The target is a nicotinamide-nucleotide amidohydrolase family protein from Gammaproteobacteria.

Target sequence: MVPATDTQQLAAELGALLSRKNWFVTTAESCTGGGIAYYLTAIAGSSAYVDRSFVTYSNKAKQQLLGVRSATLLQFGAVSDETVKEMAAGAALAANAQLAIAVSGIAGPGGGSAG

Starting nanobody, numbered sequentially along the chain: QVQLQESGGGLVAAGGSLRLSCAASGNSISNYVMGWYRQAPGKERELVASITPFGNTIYADSVKGRFTISRDNAKNTVYLAMASLKPEDTAVYYCAANVVEFLGFGIYLRPDYIYWGQGTQVTVSS

In silico complex, binder last:
Amino acid sequence: MVPATDTQQLAAELGALLSRKNWFVTTAESCTGGGIAYYLTAIAGSSAYVDRSFVTYSNKAKQQLLGVRSATLLQFGAVSDETVKEMAAGAALAANAQLAIAVSGIAGPGGGSAG
Amino acid sequence: QVQLQESGGGLVAAGGSLRLSCAASGNSISNYVMGWYRQAPGKERELVASITPFGNTIYADSVKGRFTISRDNAKNTVYLAMASLKPEDTAVYYCAANVVEFLGFGIYLRPDYIYWGQGTQVTVSS
Repeated sequence: MVPATDTQQLAAELGALLSRKNWFVTTAESCTGGGIAYYLTAIAGSSAYVDRSFVTYSNKAKQQLLGVRSATLLQFGAVSDETVKEMAAGAALAANAQLAIAVSGIAGPGGGSAG
Repeated sequence: QVQLQESGGGLVAAGGSLRLSCAASGNSISNYVMGWYRQAPGKERELVASITPFGNTIYADSVKGRFTISRDNAKNTVYLAMASLKPEDTAVYYCAANVVEFLGFGIYLRPDYIYWGQGTQVTVSS
């Protein structure tokens, strides 16, 4: 687990890079409850590179907000590389962002087995 | 480098249907986000629909339920099926392509490189 201070430093470094590129970042989170967005937006001036983020806990939200296909959810489940790829691609489109970070999984020790 | 050519536009009565095609050449579109945009006179170009390399789609609220974007990678072509057309849908429709990159660990890049077609006119009469 990355300590909170290291995570804050990484978020600041990413923010600086995004500002230099004039890029936006978005997130598509499920089990993290918006934790990635929290660290990104905790940086002063982050409104220059964060417009919106998505917390899509239910399968319906993933479909409606990010365009995740029902066939993907049925075949591979919400915790799968296939679903995460669609979440990230959908978030980038929906937010018109150049960088998207998606996570879907079971939080905590032992989480993320079987998808 | 990808080159895009739209076709299928024209004049149609309100309530009618059209199907736009966007033929791509120069590169396979299999790893591109493909989209349809439109621009009405005096307005900014706006997103209508997009489809990712993975097949998921995003639509503008104004066209949801009426328009369908699809892709046929074997033919290197993207389509926009438009139904229940309204006069407000009158615009030049442009096909667009973005190169994208999935880096693993849920990280996805969509750089600002956008390739545009020349556009096809859709006119919906009352």

All structures and binding effects are computed and await experimental testing.

## Mutant 1: F54Q

Relative to the starting design, the first reference, F54Q is predicted to be a weaker binder. In CDR2, F54 rests on the target's helical K85, E86 and A89. Glutamine keeps the backbone hydrogen bond to target R69 but packs only against E86, suggesting that a broad ring covers this surface better.

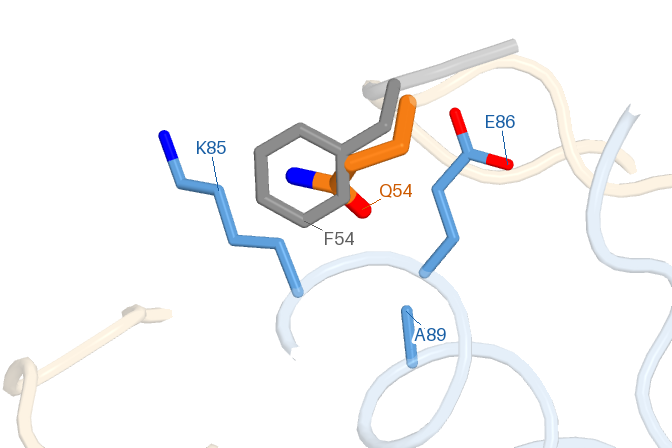
F54Q (old side chain gray, new orange) beside target K85, E86 and A89 (blue). Only one of the repeated predictions is pictured each time, with dashes for its possible hydrogen bonds; only those that persist from model to model count as bonds in the text.

## Mutant 2: I58K and R110P

I58K with R110P is likely a major setback. CDR2's I58 touches target L66 and L93, while CDR3's R110 hydrogen-bonds to the target loop at N96, A97 and Q98. The mutant has no reliable pose. Proline lacks a backbone NH and may disrupt pairing with Q98, though neither substitution is isolated.

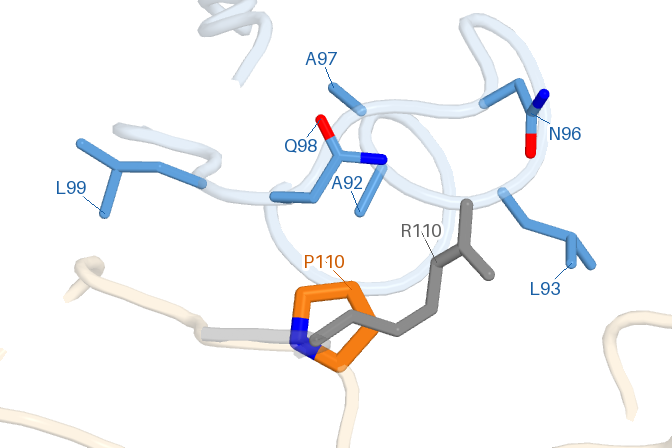
R110P near target N96, A97 and Q98.

## Mutant 3: F102P

With F102P, the modelled hold on the target loosens sharply. The CDR3 phenylalanine lies against target K85, whereas proline makes no lasting contact. Binder Y108 and L109 also lose packing against the target strand, so proline may distort the loop.

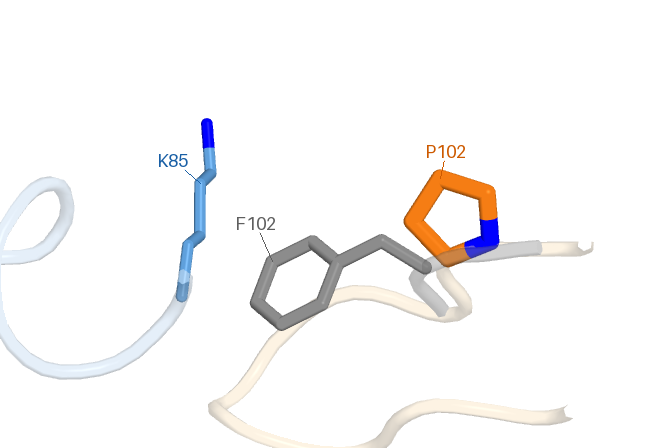
F102P beside target K85.

## Mutant 4: S50I

There is reason to expect that S50I makes binding much weaker. The small CDR2 serine sits against target L93, and with isoleucine no dependable pose emerges. A side chain branched close to the backbone may fit poorly here.

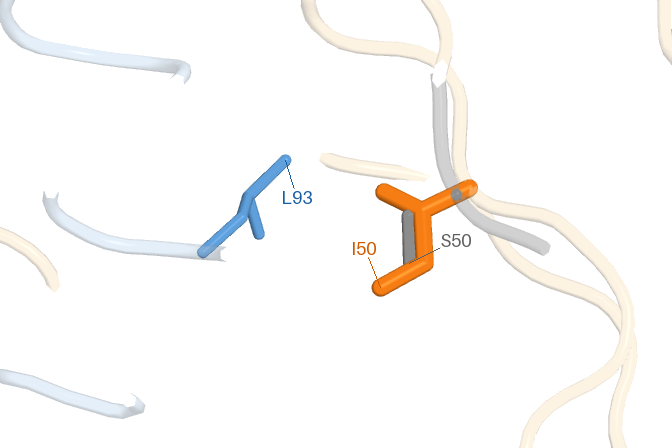
S50I beside target L93.

## Mutant 5: V33K and D112Y

Predicted affinity after V33K and D112Y stands far below that of the reference. CDR1's V33 contacts target L93, and CDR3's D112 hydrogen-bonds to target Q98. The pose becomes uncertain, perhaps because a charge meets leucine or because the hydrogen bond is lost.

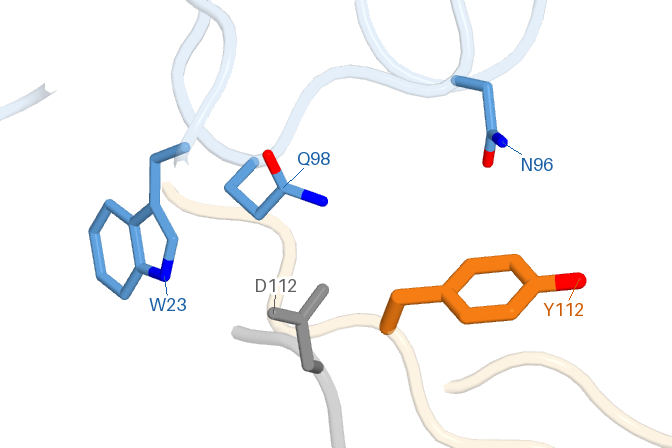
D112Y near target W23, N96 and Q98.

## Mutant 6: G106E

The forecast for G106E is, in short, much worse. CDR3's G106 pairs backbone to backbone with A102 on the target strand, and the mutant cannot be placed confidently. That pairing may depend on glycine's small size or flexibility.

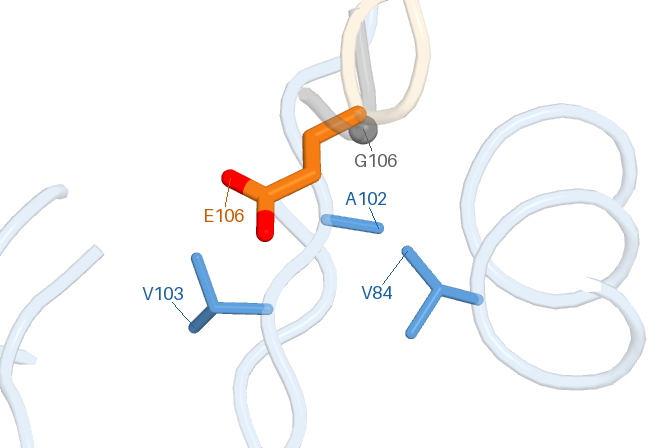
G106E near target V84, A102 and V103.

## Mutant 7: S50L and Y108N

The S50L and Y108N variant is predicted to bind more weakly than the reference. L50 still touches target L93. CDR3's Y108 covers target A88, A89, A92 and A100 and pairs with the A100 backbone, but asparagine instead meets target W23. The pose shifts, and binder G106 loses its bond to target A102. A small polar residue probably suits the alanine patch poorly, although S50L may contribute.

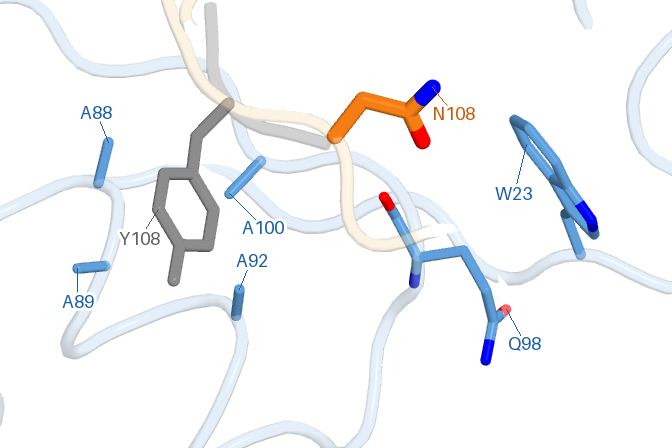
Y108N near target W23, A88, A89, A92 and A100.

## Mutant 8: Y108L

Y108L is likely an improvement, and becomes the reference. Leucine gives up tyrosine's contacts with the target alanines and only grazes target Q98 and L99, while binder L109 loses its packing on L99. These contacts do not explain the gain.

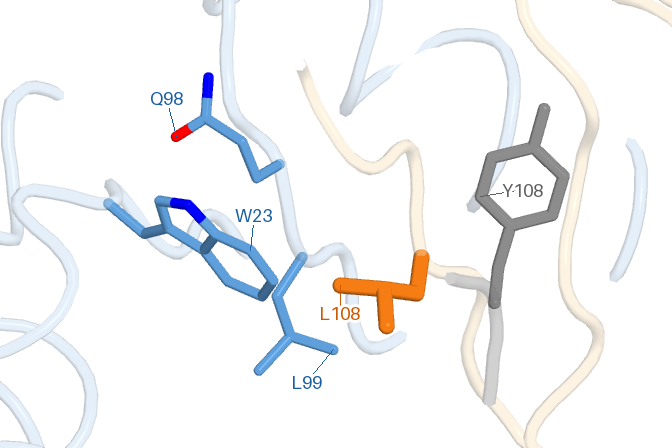
Y108L near target W23, Q98 and L99, with the old binder overlaid on the new pose.

## Mutant 9: L103N and F105P

With L103N and F105P in CDR3, the computed hold loosens. Binder position 103 has no stable target contact before or after. F105 only brushes target A102, whereas proline settles against helical D81 and K85. The added contacts leave the decline unexplained.

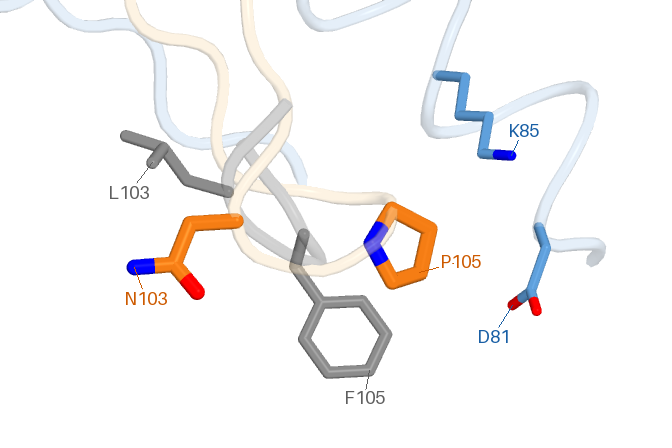
F105P and L103N with target D81 and K85, the old binder overlaid on the new pose.

## Mutant 10: L109N

L109N is expected to make binding much weaker. This CDR3 leucine barely reaches target Q98, while asparagine packs against it and adds a backbone hydrogen bond. The contacts do not account for the loss, though hydrophobic character may matter here.

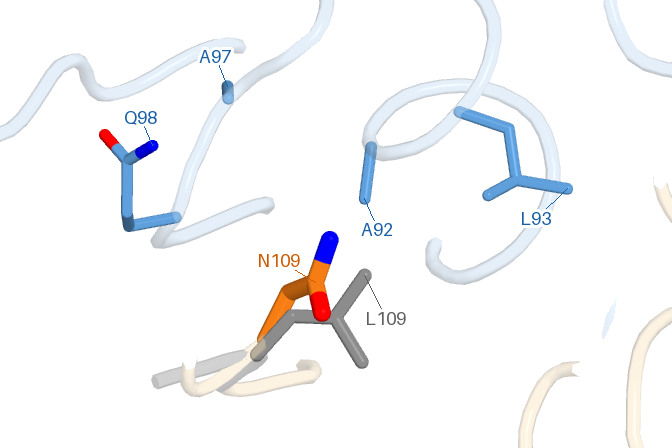
L109N near target A92, L93, A97 and Q98.

## Mutant 11: I107K and L109I

Predicted affinity after I107K and L109I falls far below the reference. In CDR3, I107 lightly touches target L99 and A100, and L109 grazes target Q98. No reliable pose remains. A charge beside the nonpolar strand could be responsible, as could altered branching at 109.

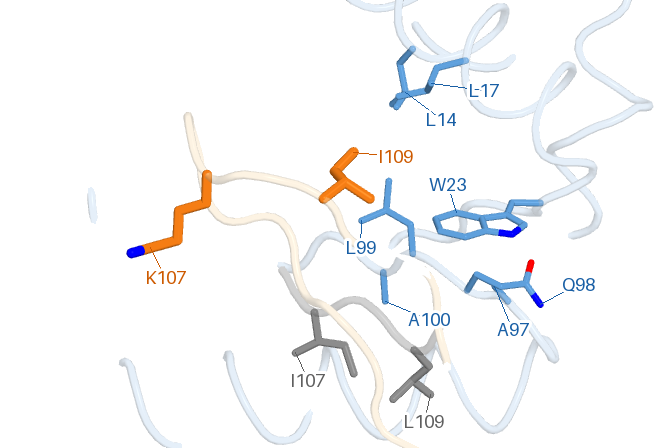
I107K and L109I overlaid on the earlier pose, near target W23, Q98, L99 and A100.

## Mutant 12: N56Q and F105P

In a word, the prediction for N56Q with F105P is better, and both enter the reference. In CDR2, glutamine preserves asparagine's hydrogen bonds to the target L66 and E86 backbones. P105 again meets target D81 and K85, now with a backbone hydrogen bond to K85. Binder T52 gains contact with target L93 as V33 and S50 lose it. Since F105P also appears in mutant 9, its effect must be read alongside its partner, and neither substitution earns sole credit.

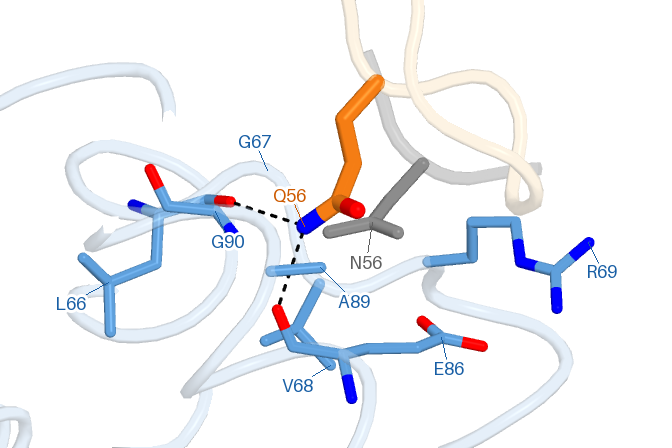
N56Q near target L66, G67 and E86.

## Mutant 13: G106Y and L109N

G106Y with L109N yields a far weaker predicted binder. Tyrosine trades glycine's backbone bond to target A102 for packing on I101. Asparagine trades packing on target L99 for a backbone bond to Q98, and binder P105 loses its bond to target K85. L109N already fares poorly alone, so tyrosine's share is uncertain.

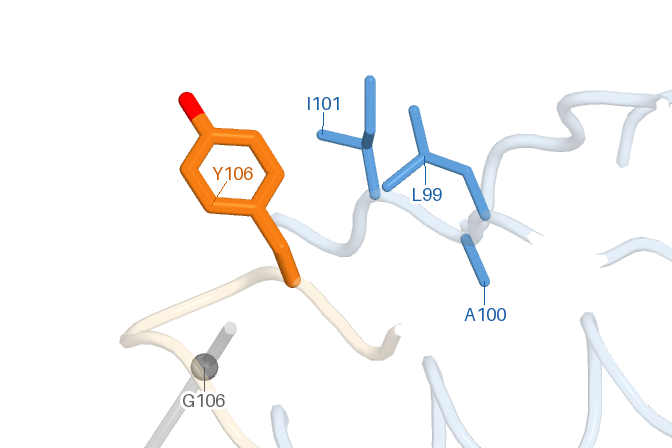
G106Y near target L99, A100 and I101, with the old binder overlaid on the new pose.

## Mutant 14: I58K and R110L

I58K with R110L is likely an advance, and both are carried forward. Lysine retains isoleucine's packing on target L93 and adds hydrogen bonds to the L93 backbone and N96. Leucine loses arginine's bond to target A92 but keeps the backbone pairing with Q98. That pairing may distinguish this mutant from mutant 2, which combines K58 with proline.

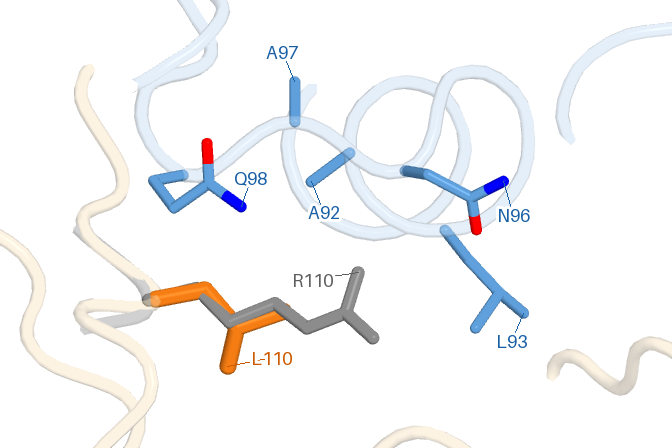
R110L near target A92, L93 and Q98.

## Mutant 15: Q56I and L110N

Given Q56I and L110N, the modelled hold loosens greatly. Isoleucine touches target G67, E86 and G90 but cannot make glutamine's hydrogen bonds to the L66 and E86 backbones. N110 keeps the pairing with target Q98. The missing bonds are a plausible, though unisolated, cause.

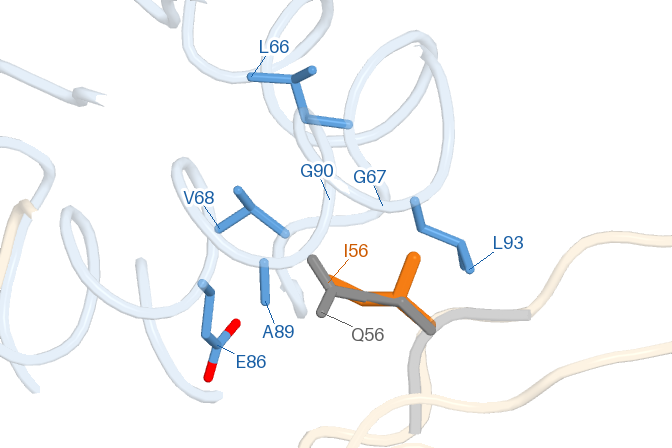
Q56I near target L66, G67, E86 and G90.

## Mutant 16: F54K and L110Y

F54K with L110Y should, by prediction, weaken binding considerably. Lysine loses the ring's packing on target R69, K85, E86 and A89 and brings a positive charge near R69. Y110 adds packing on target A92, L93 and Q98. Lost coverage and repulsion at 54 seem the likelier explanation.

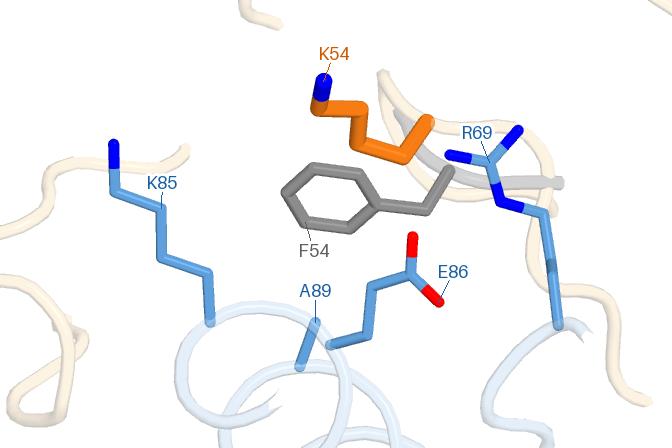
F54K near target R69, K85, E86 and A89.

## Mutant 17: F54Y and K58I

Computed affinity after F54Y and K58I stands about level with the reference, which is retained. Tyrosine covers the same target residues as phenylalanine but loses the backbone bond to R69. Isoleucine keeps contact with target L93 without lysine's hydrogen bonds. Unless the effects cancel, those bonds appear dispensable.

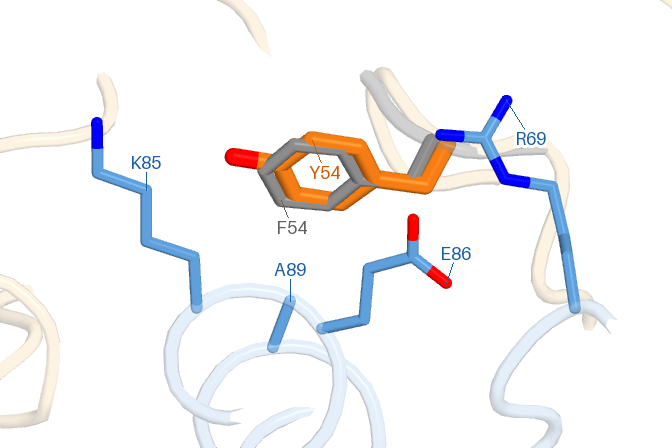
F54Y near target R69, K85, E86 and A89.

## The resulting design

Mutant 14 is the best overall, carrying N56Q, I58K, F105P, Y108L and R110L. It has a confidently modelled interface and is predicted to bind far better than the start.

Final sequence: QVQLQESGGGLVAAGGSLRLSCAASGNSISNYVMGWYRQAPGKERELVASITPFGQTKYADSVKGRFTISRDNAKNTVYLAMASLKPEDTAVYYCAANVVEFLGPGILLLPDYIYWGQGTQVTVSS

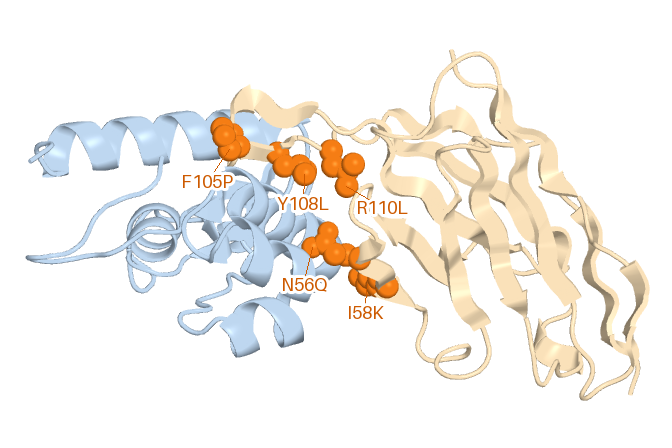
The final complex, with the target pale blue, the binder pale orange and substituted side chains as orange spheres.

## What the target favors

Along the target helix, the predictions favor an aromatic ring at binder position 54, over K85, E86 and A89, and an amide at 56 that bonds to the L66 and E86 backbones. Target L93 is covered by binder T52 and by lysine or isoleucine at 58. Binder F102 and P105 lie against target K85.

Along the target strand and adjoining loop, they favor backbone pairing from binder G106, L108 and L110 to target A102, A100 and Q98, respectively. In the final model, binder L108 also covers target A88 and A89, L109 rests on target L99, and D112 hydrogen-bonds to target Q98.

The predictions argue against glutamine at binder position 54, isoleucine at 50, proline at 102, glutamate at 106 and asparagine at 109. Paired substitutions suggest, less firmly, avoiding lysine at 33, 54 or 107, a nonpolar residue at 56, asparagine at 108 and proline at 110.